Mutations in a nanobody against an archaeal iron-molybdenum cofactor biosynthesis domain

Target sequence: MGSVIMTCKGEFIVSYDEADELVVYDMDVKKIVYRLRKPQNPLLLEDVLEGLDPWVIVSEYISPEVSEVLRDMGVKIELTKKREVREFVAEVFA

Starting nanobody sequence: DVQLVESGGGLVQPGGSLRLSCAASGDTSGIKVLGWYRQAPGKQRELVATISKRGRALYADSVKGRFTISRDNAKNTVYLQMNSLRPEDTAVYYCNAQRSPSRSSIESYWGQGTLVTVSS

Predicted structure:
């Protein structure tokens, strides 16, 4: 099925630019399955997320340029305030 | 191992144009992105433009509308068309290639640079 990508630093969902990790939640398995290093060049997102079927990315903020890259990949963008990954997952995917 | 060779730098008047080229050779099979960075004296190297294998380009704000990056995937060559050049574009321009053999393995390669001088 699809996966949900969260842009994270430590235990928090933060803005894309602040984040150093991409946390991958698998909608079929219903848990976090990967914590991936965020590529410095956003054009590498397609390669980093290959095979994971990313359909939405959750972030505090994503710049227009990165948003276009994600849109070209067919990835939807959902914005949230800075918050703990565990809290978000428990609230949204319960 | 990837080797990158830049060409096309030179001296040009403000408002002029230059076209940079960079040919990649060696183990080019994993190259995903190609790009141009620049470094002016006393400054840090900064991204100018980058382009994916599919042709999606990103530009630094300072060059948008004036510079165009393109690539020829068959030749593993990247180009930078620089129009409406300004004195602040003066820098050594470096070609960069990034290979991604796997999701967790990103390798970066650099050329030796080509000088662009924009002066009256």
């Amino acid at each position: 099925m699809g996966s949900v990508i969260m842009t994270c630093k430590g235990e928090f969902i933060v803005s894309y630019d602040e984040a150093d990790e991409l946390v991958v939640y698998d909608m079929d398995v219903k848990k976090i399955v990967y914590r991936l290093r965020k590529p410095q060049n956003p054009l590498l997102l397609e390669d980093v997320l290959e095979g994971l079927d990313p359909w939405v990315i959750v972030s505090e903020y994503i710049s227009p340029e990165v948003s276009e890259v994600l849109r070209d990949m067919g990835v939807k963008i959902e914005l949230t305030k800075k918050r703990e990954v565990r809290e978000f997952v428990a609230e949204v995917f319960a | 191992d990837v080797q990158l060779v830049e060409s096309g730098g030179g001296l040009v008047q403000p408002g002029g144009s230059l076209r940079l080229s960079c040919a990649a050779s060696g183990d080019t099979s994993g190259i995903k992105v190609l790009g141009w960075y620049r470094q002016a004296p006393g400054k840090q190297r900064e991204l100018v433009a980058t382009i994916s294998k599919r042709g999606r380009a990103l530009y630094a704000d300072s060059v948008k509308g004036r510079f165009t990056i393109s690539r020829d995937n068959a030749k593993n060559t990247v180009y930078l068309q620089m129009n409406s050049l300004r004195p602040e574009d003066t820098a050594v321009y470096y070609c960069n290639a990034q290979r991604s053999p796997s999701r967790s393995s990103i390798e970066s390669y650099w050329g030796q640079g080509t000088l662009v001088t924009v002066s009256s």

The target was a dinitrogenase iron-molybdenum cofactor biosynthesis domain-containing protein from a Desulfurococcaceae archaeon. The site centred on its helix from Pro42 to Leu49, where Leu43, Leu44 and Val48 lay among the acidic Glu46 and Asp47. Around this were the flanking loops, a strand carrying Leu36, and another helix bearing Glu65, Val69 and Asp72.

All structures and changes in binding described here were computed, and none was measured. Mutations always refer to the nanobody, and numbering runs sequentially along each chain, without an antibody scheme.

Trial 1 combined p.Thr50Arg in CDR2 with p.Arg103Tyr in CDR3, and the model expected binding to fall far below that of the starting design. Thr50 had hydrogen-bonded to the target's Asn41 and touched Leu43. Arg103 had lain against the target's Leu36, Val48 and Leu52 while hydrogen-bonding to the backbone of Val48 and Glu50. The variant could not be placed reliably, so its contacts were unknown.

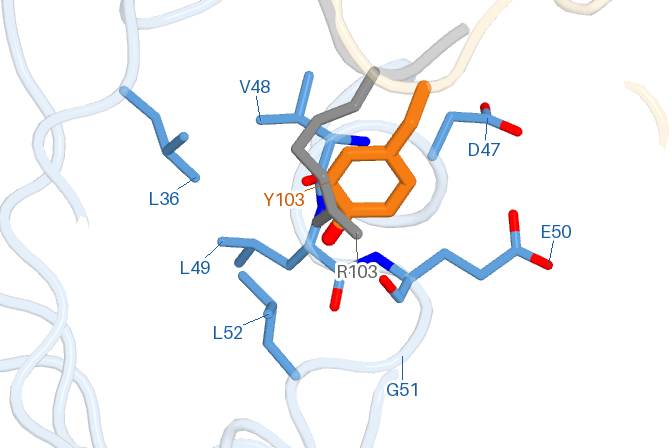
The p.Arg103Tyr variant laid onto the earlier pose near target Leu36, Val48, Glu50 and Leu52, with the old side chain gray, the new one orange and the target blue. Throughout, dashed lines are the polar contacts of just the one model drawn; the discussion ignores those that don't recur across predictions.

In trial 2, with p.Thr50Ala, p.Leu58His and p.Ser100Thr, the nanobody was predicted to bind far less strongly. Again no dependable pose emerged. Alanine lacked the hydroxyl of Thr50, and histidine put a polar ring where CDR2's Leu58 had met the target's Pro42, Leu43 and Glu65. Either could have mattered, while Ser100 in CDR3 had only grazed the target's Asp47.

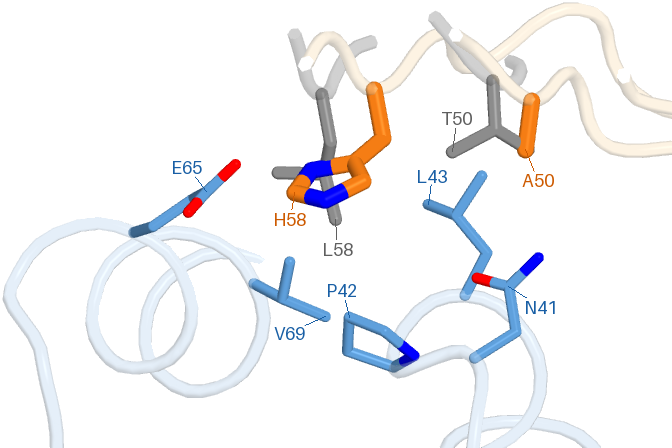
Mutations p.Leu58His and p.Thr50Ala near target Asn41, Pro42, Leu43 and Glu65.

In trial 3, upon p.Gln98Tyr and p.Ser108Gln in CDR3, the modelled complex formed more readily. Gln98 had hardly reached the target's Asn41 and Leu44, whereas Tyr98 rested on both and hydrogen-bonded to Gln40. Gln108 brushed that same Gln40, where serine had made no lasting contact, and the nanobody's Leu58 gained contact with the target's Val69. The ring plausibly filled unused space, though the mutations were not tested apart. Both were carried into the running best.

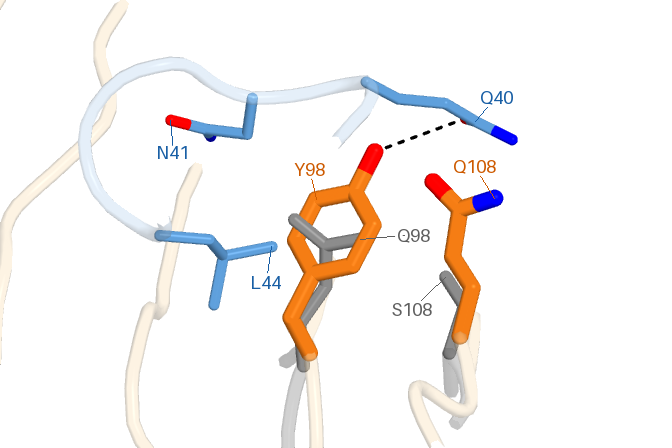
Mutations p.Gln98Tyr and p.Ser108Gln beside target Gln40, Asn41 and Leu44.

For p.Ile51Leu and p.Tyr98Phe in trial 4, the model expected binding to fall. Phe98 kept the ring against the target's Gln40, Asn41 and Leu44 but had no hydroxyl to bond with Gln40. Position 51 in CDR2 only skimmed the target's Leu43 with either side chain. The lost hydrogen bond was the visible explanation, although Leu51 might have affected the loop's shape.

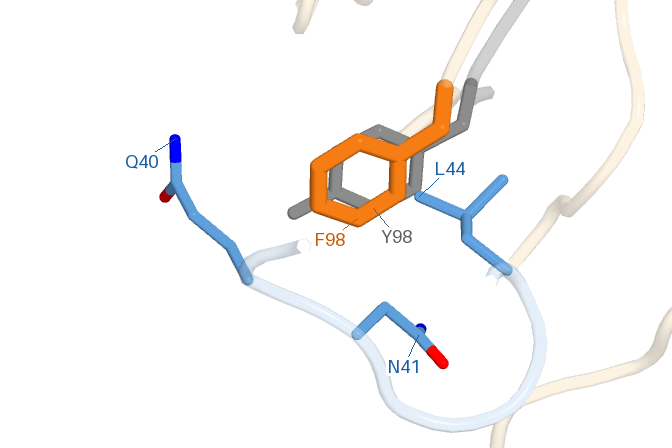
Mutation p.Tyr98Phe beside target Gln40, Asn41 and Leu44.

With p.Gly30Asn, p.Arg103Pro and p.Ser104Asn in trial 5, the nanobody was predicted to bind less strongly. Pro103 touched only the target's Glu50, giving up arginine's backbone hydrogen bonds and its contacts with Leu36, Val48 and Leu52. Positions 30 and 104 stayed clear of the target before and after, which pointed to the loss of arginine as the likely cause.

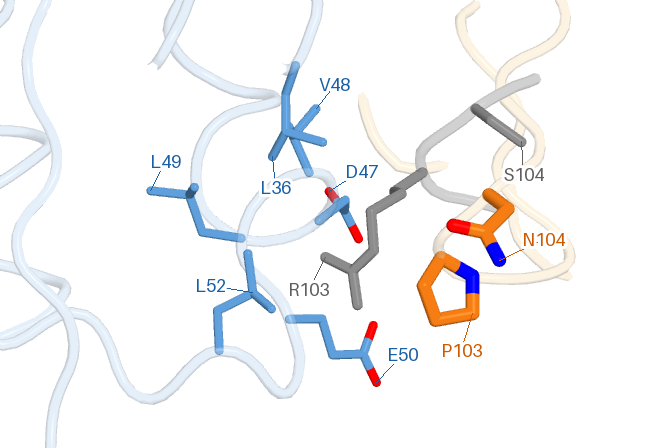
Mutations p.Arg103Pro and p.Ser104Asn near target Leu36, Val48, Glu50 and Leu52.

Upon p.Lys53Arg and p.Ser104Asn in trial 6, the complex was predicted to form about as readily as with the running best. Lys53 in CDR2 had made no stable contact, and Arg53 only just reached the target's Asp47. Asn104 again engaged nothing. Neither mutation was kept.

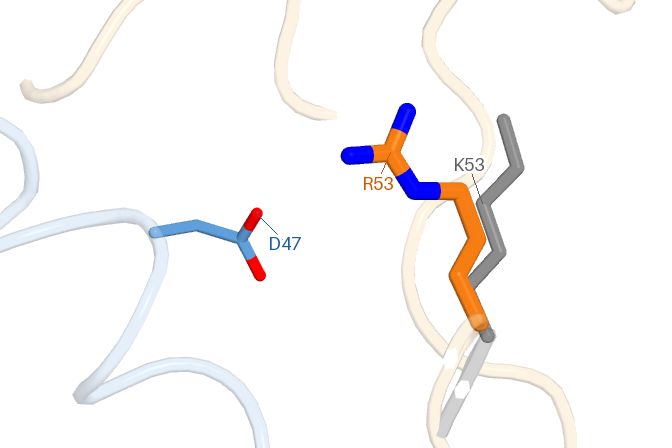
Mutation p.Lys53Arg near target Asp47.

For p.Thr50Trp and p.Arg103Ser in trial 7, the model expected binding to drop steeply, and it found no trustworthy pose. Tryptophan may have been too bulky for threonine's place beside the target's Asn41 and Leu43. Serine was probably too short to span from the target's Leu36 to the Glu50 backbone, as arginine had.

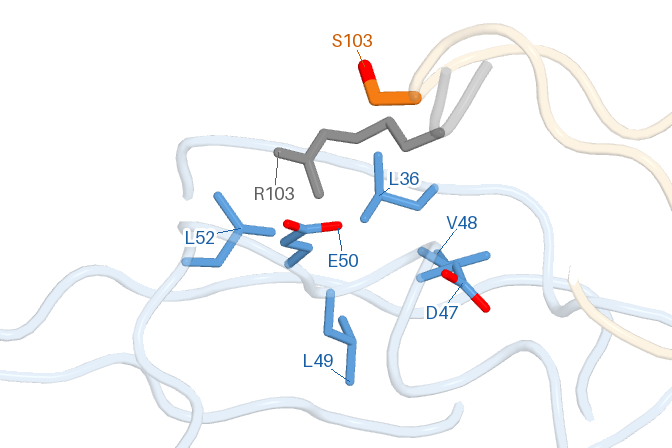
The p.Arg103Ser variant laid onto the earlier pose near target Leu36, Val48, Glu50 and Leu52.

Trial 8 made p.Lys32Gly and p.Val33Tyr in CDR1 and p.Arg54Pro in CDR2, and the nanobody was predicted to bind much less strongly. Salt bridges from Lys32 to the target's Asp47 and from Arg54 to its Glu46 disappeared. Tyr33 kept valine's contacts with the target's Leu43 and Leu44 and added hydrogen bonds to Asp47 and the Leu43 backbone. However, the nanobody's Ser52 and Leu58 lost hold of Leu43 and Val69, respectively. The new bonds apparently could not offset the lost charge pairing and packing.

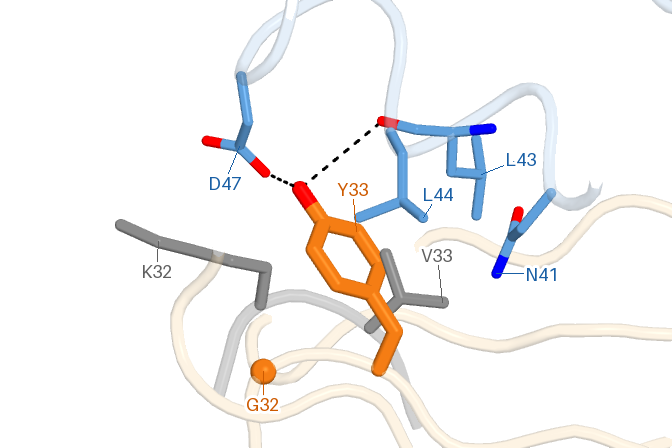
Mutations p.Val33Tyr and p.Lys32Gly beside target Leu43, Leu44 and Asp47.

Upon p.Thr50Trp and p.Arg103Met in trial 9, the modelled complex formed far less readily, and its arrangement was uncertain. Methionine resembled the greasy stem of arginine but could not donate hydrogen bonds to the target's Val48 and Glu50 backbone. With Trp50 also present, that difference could not be judged alone.

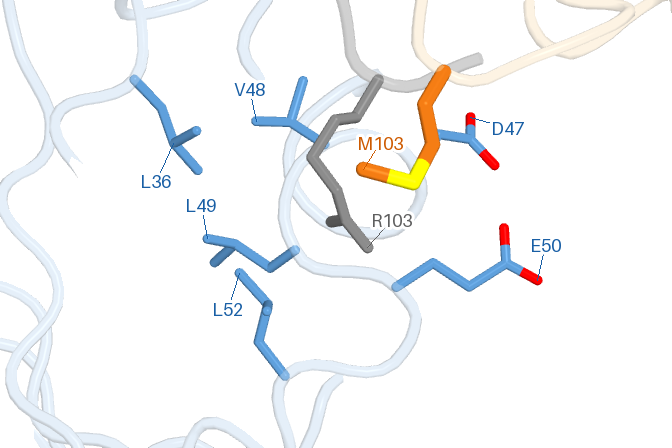
Mutation p.Arg103Met near target Leu36, Val48, Glu50 and Leu52.

For p.Val33Glu and p.Arg103Tyr in trial 10, the model expected binding to fall sharply and gave no reliable placement. Valine had sat on the target's Leu43 and Leu44, a nonpolar patch near Asp47 that probably suited a carboxylate poorly. The contacts of Arg103 were put at risk at the same time.

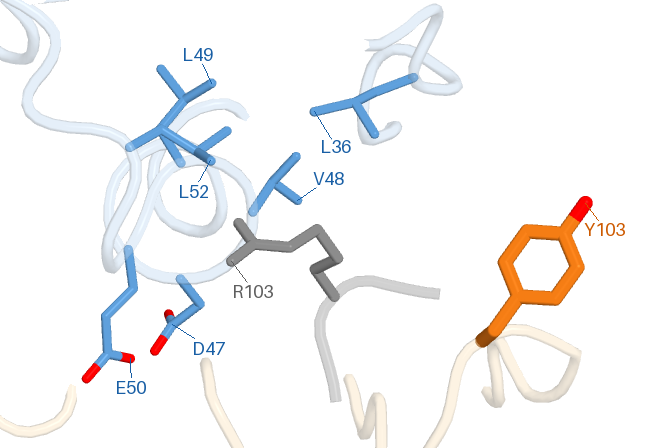
The p.Arg103Tyr variant laid onto the earlier pose near target Leu36, Asp47, Val48 and Leu52.

With p.Ser100Met, p.Ser102Thr and p.Ser104Asn in trial 11, the nanobody was predicted to bind more strongly. Where serine had grazed the target's Asp47, Met100 lay across Leu44, Asp47 and Val48. Thr102 made no persistent contact, and Asn104 lightly touched the target's Leu36. The nanobody's Ile106 and Lys32 gained packing on the target's Pro39 and Leu44, respectively, although salt bridges from Lys32 to Asp47 and from framework Lys64 to Glu65 were lost. Methionine's cover of the nonpolar helix face was the likeliest contributor, but it was not isolated. All three mutations joined the running best.

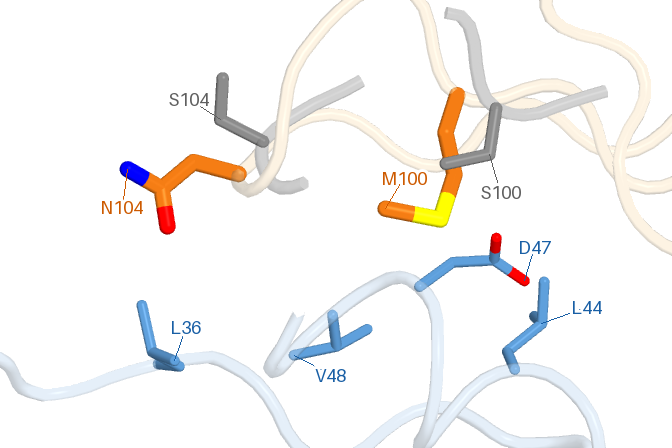
Mutations p.Ser100Met and p.Ser104Asn near target Leu36, Leu44, Asp47 and Val48.

Upon p.Thr50Asp and p.Ile51Leu in trial 12, the complex was predicted to form less readily. Asp50 preserved the hydrogen bond to the target's Asn41 but lost threonine's contact with Leu43, which Leu51 still only skimmed. This suggested that position 50 needed a nonpolar part as well as a polar one, although Leu51, also present in trial 4, may have contributed.

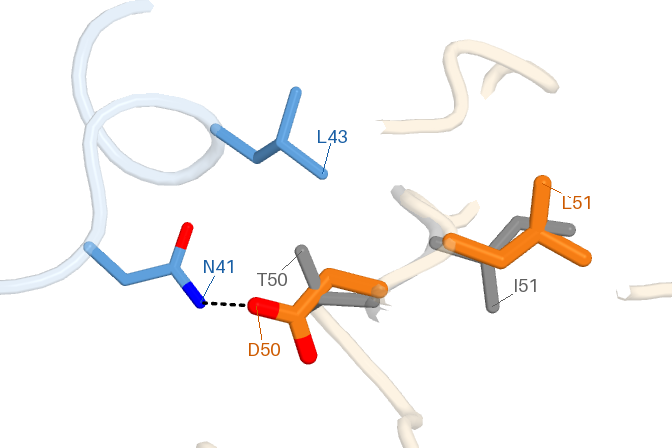
Mutations p.Thr50Asp and p.Ile51Leu beside target Asn41 and Leu43.

For p.Lys53Arg and p.Arg56Leu in trial 13, both in CDR2, the model expected binding to rise. Arg53 now formed a salt bridge with the target's Asp47, which Lys53 had not reached. Leu56 gave up arginine's salt bridge to the target's Asp72 and its contact with Glu68, but rested on Leu43, Val69 and Asp72. Arg53 may have helped here, unlike in trial 6, because Asp47 had since lost its bridge to the nanobody's Lys32. The pair was carried forward.

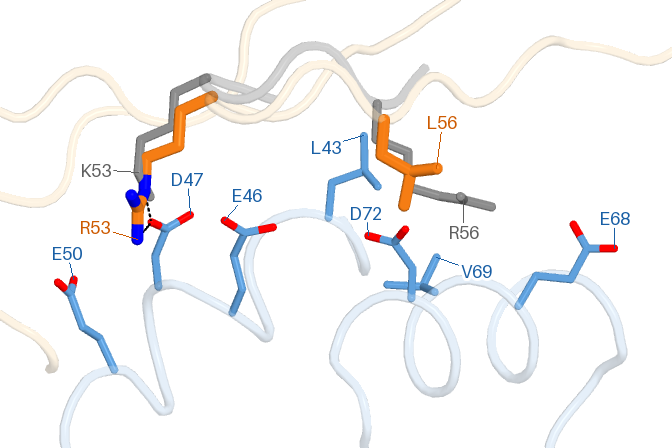
Mutations p.Arg56Leu and p.Lys53Arg near target Leu43, Asp47, Val69 and Asp72.

With p.Leu58Phe and p.Arg103Tyr in trial 14, the nanobody was predicted to bind far less strongly. Phe58 retained leucine's contacts with the target's Leu43, Glu65 and Val69 and added Glu68. Tyr103 merely brushed the target's Asp47 and Val48, without arginine's backbone bonds or its reach to Leu36 and Leu52. The contacts therefore implicated position 103 more than 58.

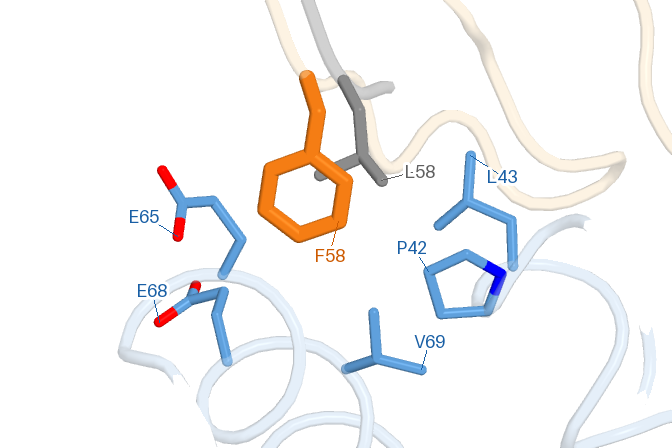
Mutation p.Leu58Phe beside target Leu43, Glu65, Glu68 and Val69.

Upon p.Lys32Tyr and p.Ile106Leu in trial 15, the modelled complex formed much less readily. Tyr32 stayed against the target's Asp47 but lost Leu44, while Leu106 in CDR3 kept Leu44 but lost Pro39. These modest changes did not fully explain so large a drop. Removing a positive charge beside an acidic helix may have added to it.

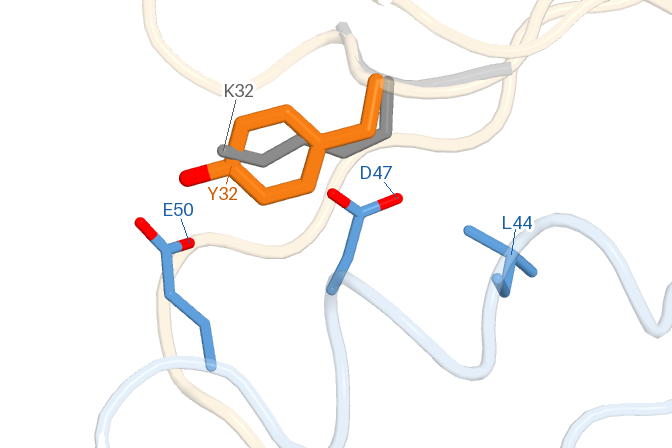
Mutation p.Lys32Tyr near target Leu44, Asp47 and Glu50.

For p.Leu56Arg and p.Asn104Thr in trial 16, the model expected binding to hold about level. Arg56 matched leucine's contacts with the target's Leu43, Val69 and Asp72 and restored the Asp72 salt bridge, while the nanobody's Arg54 lost its packing on Glu46. Thr104, like asparagine, scarcely met the target. Position 56 thus seemed to accept either side chain, hinting that Arg53 had mattered more in trial 13. The running best was unchanged.

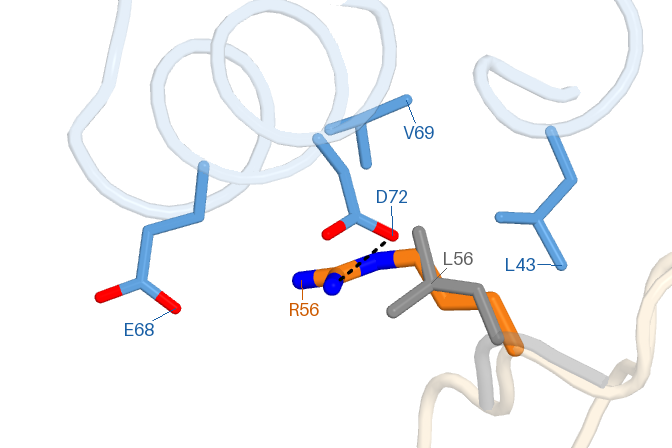
Mutation p.Leu56Arg beside target Leu43, Glu68, Val69 and Asp72.

The best design overall came from trial 13 and carried p.Lys53Arg, p.Arg56Leu, p.Gln98Tyr, p.Ser100Met, p.Ser102Thr, p.Ser104Asn and p.Ser108Gln. It was predicted to bind far better than the starting nanobody, with a confidently modelled interface.

Final nanobody sequence: DVQLVESGGGLVQPGGSLRLSCAASGDTSGIKVLGWYRQAPGKQRELVATISRRGLALYADSVKGRFTISRDNAKNTVYLQMNSLRPEDTAVYYCNAYRMPTRNSIEQYWGQGTLVTVSS

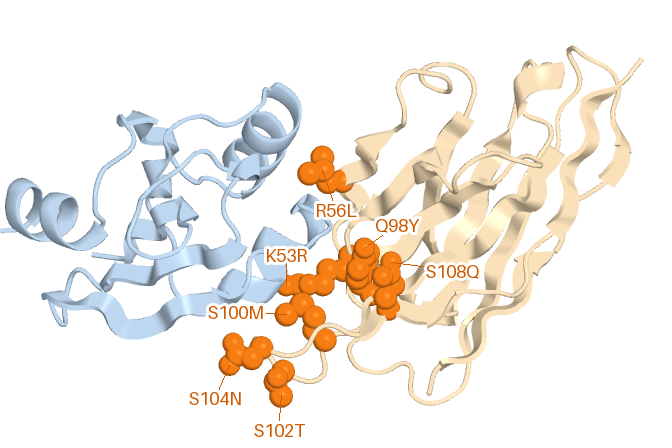
The whole final complex, with the target pale blue, the nanobody pale orange and side chains that differ from the start as orange spheres.

The predictions favored nonpolar cover over the target's Leu43, Leu44, Val48 and Val69, supplied by the nanobody's Val33, Leu58, Met100 and Ile106, with leucine or arginine at 56. They favored positive side chains at 32, 53 and 54, facing the target's Glu46, Asp47 and Asp72. At the target's Gln40 and Asn41, they favored hydrogen bonds from a small Thr50, an aromatic Tyr98 and Gln108. Arg103 supplied both a long stem for packing and donors for the target's backbone.

Every variant that replaced Arg103, Thr50, Lys32 or Val33 was predicted to bind worse, though always alongside other mutations. On that evidence, the changes to avoid were removing Arg103, putting bulk or charge at 50, bringing acids onto the target's leucine patch, and stripping positive charge from beside its Glu46 and Asp47.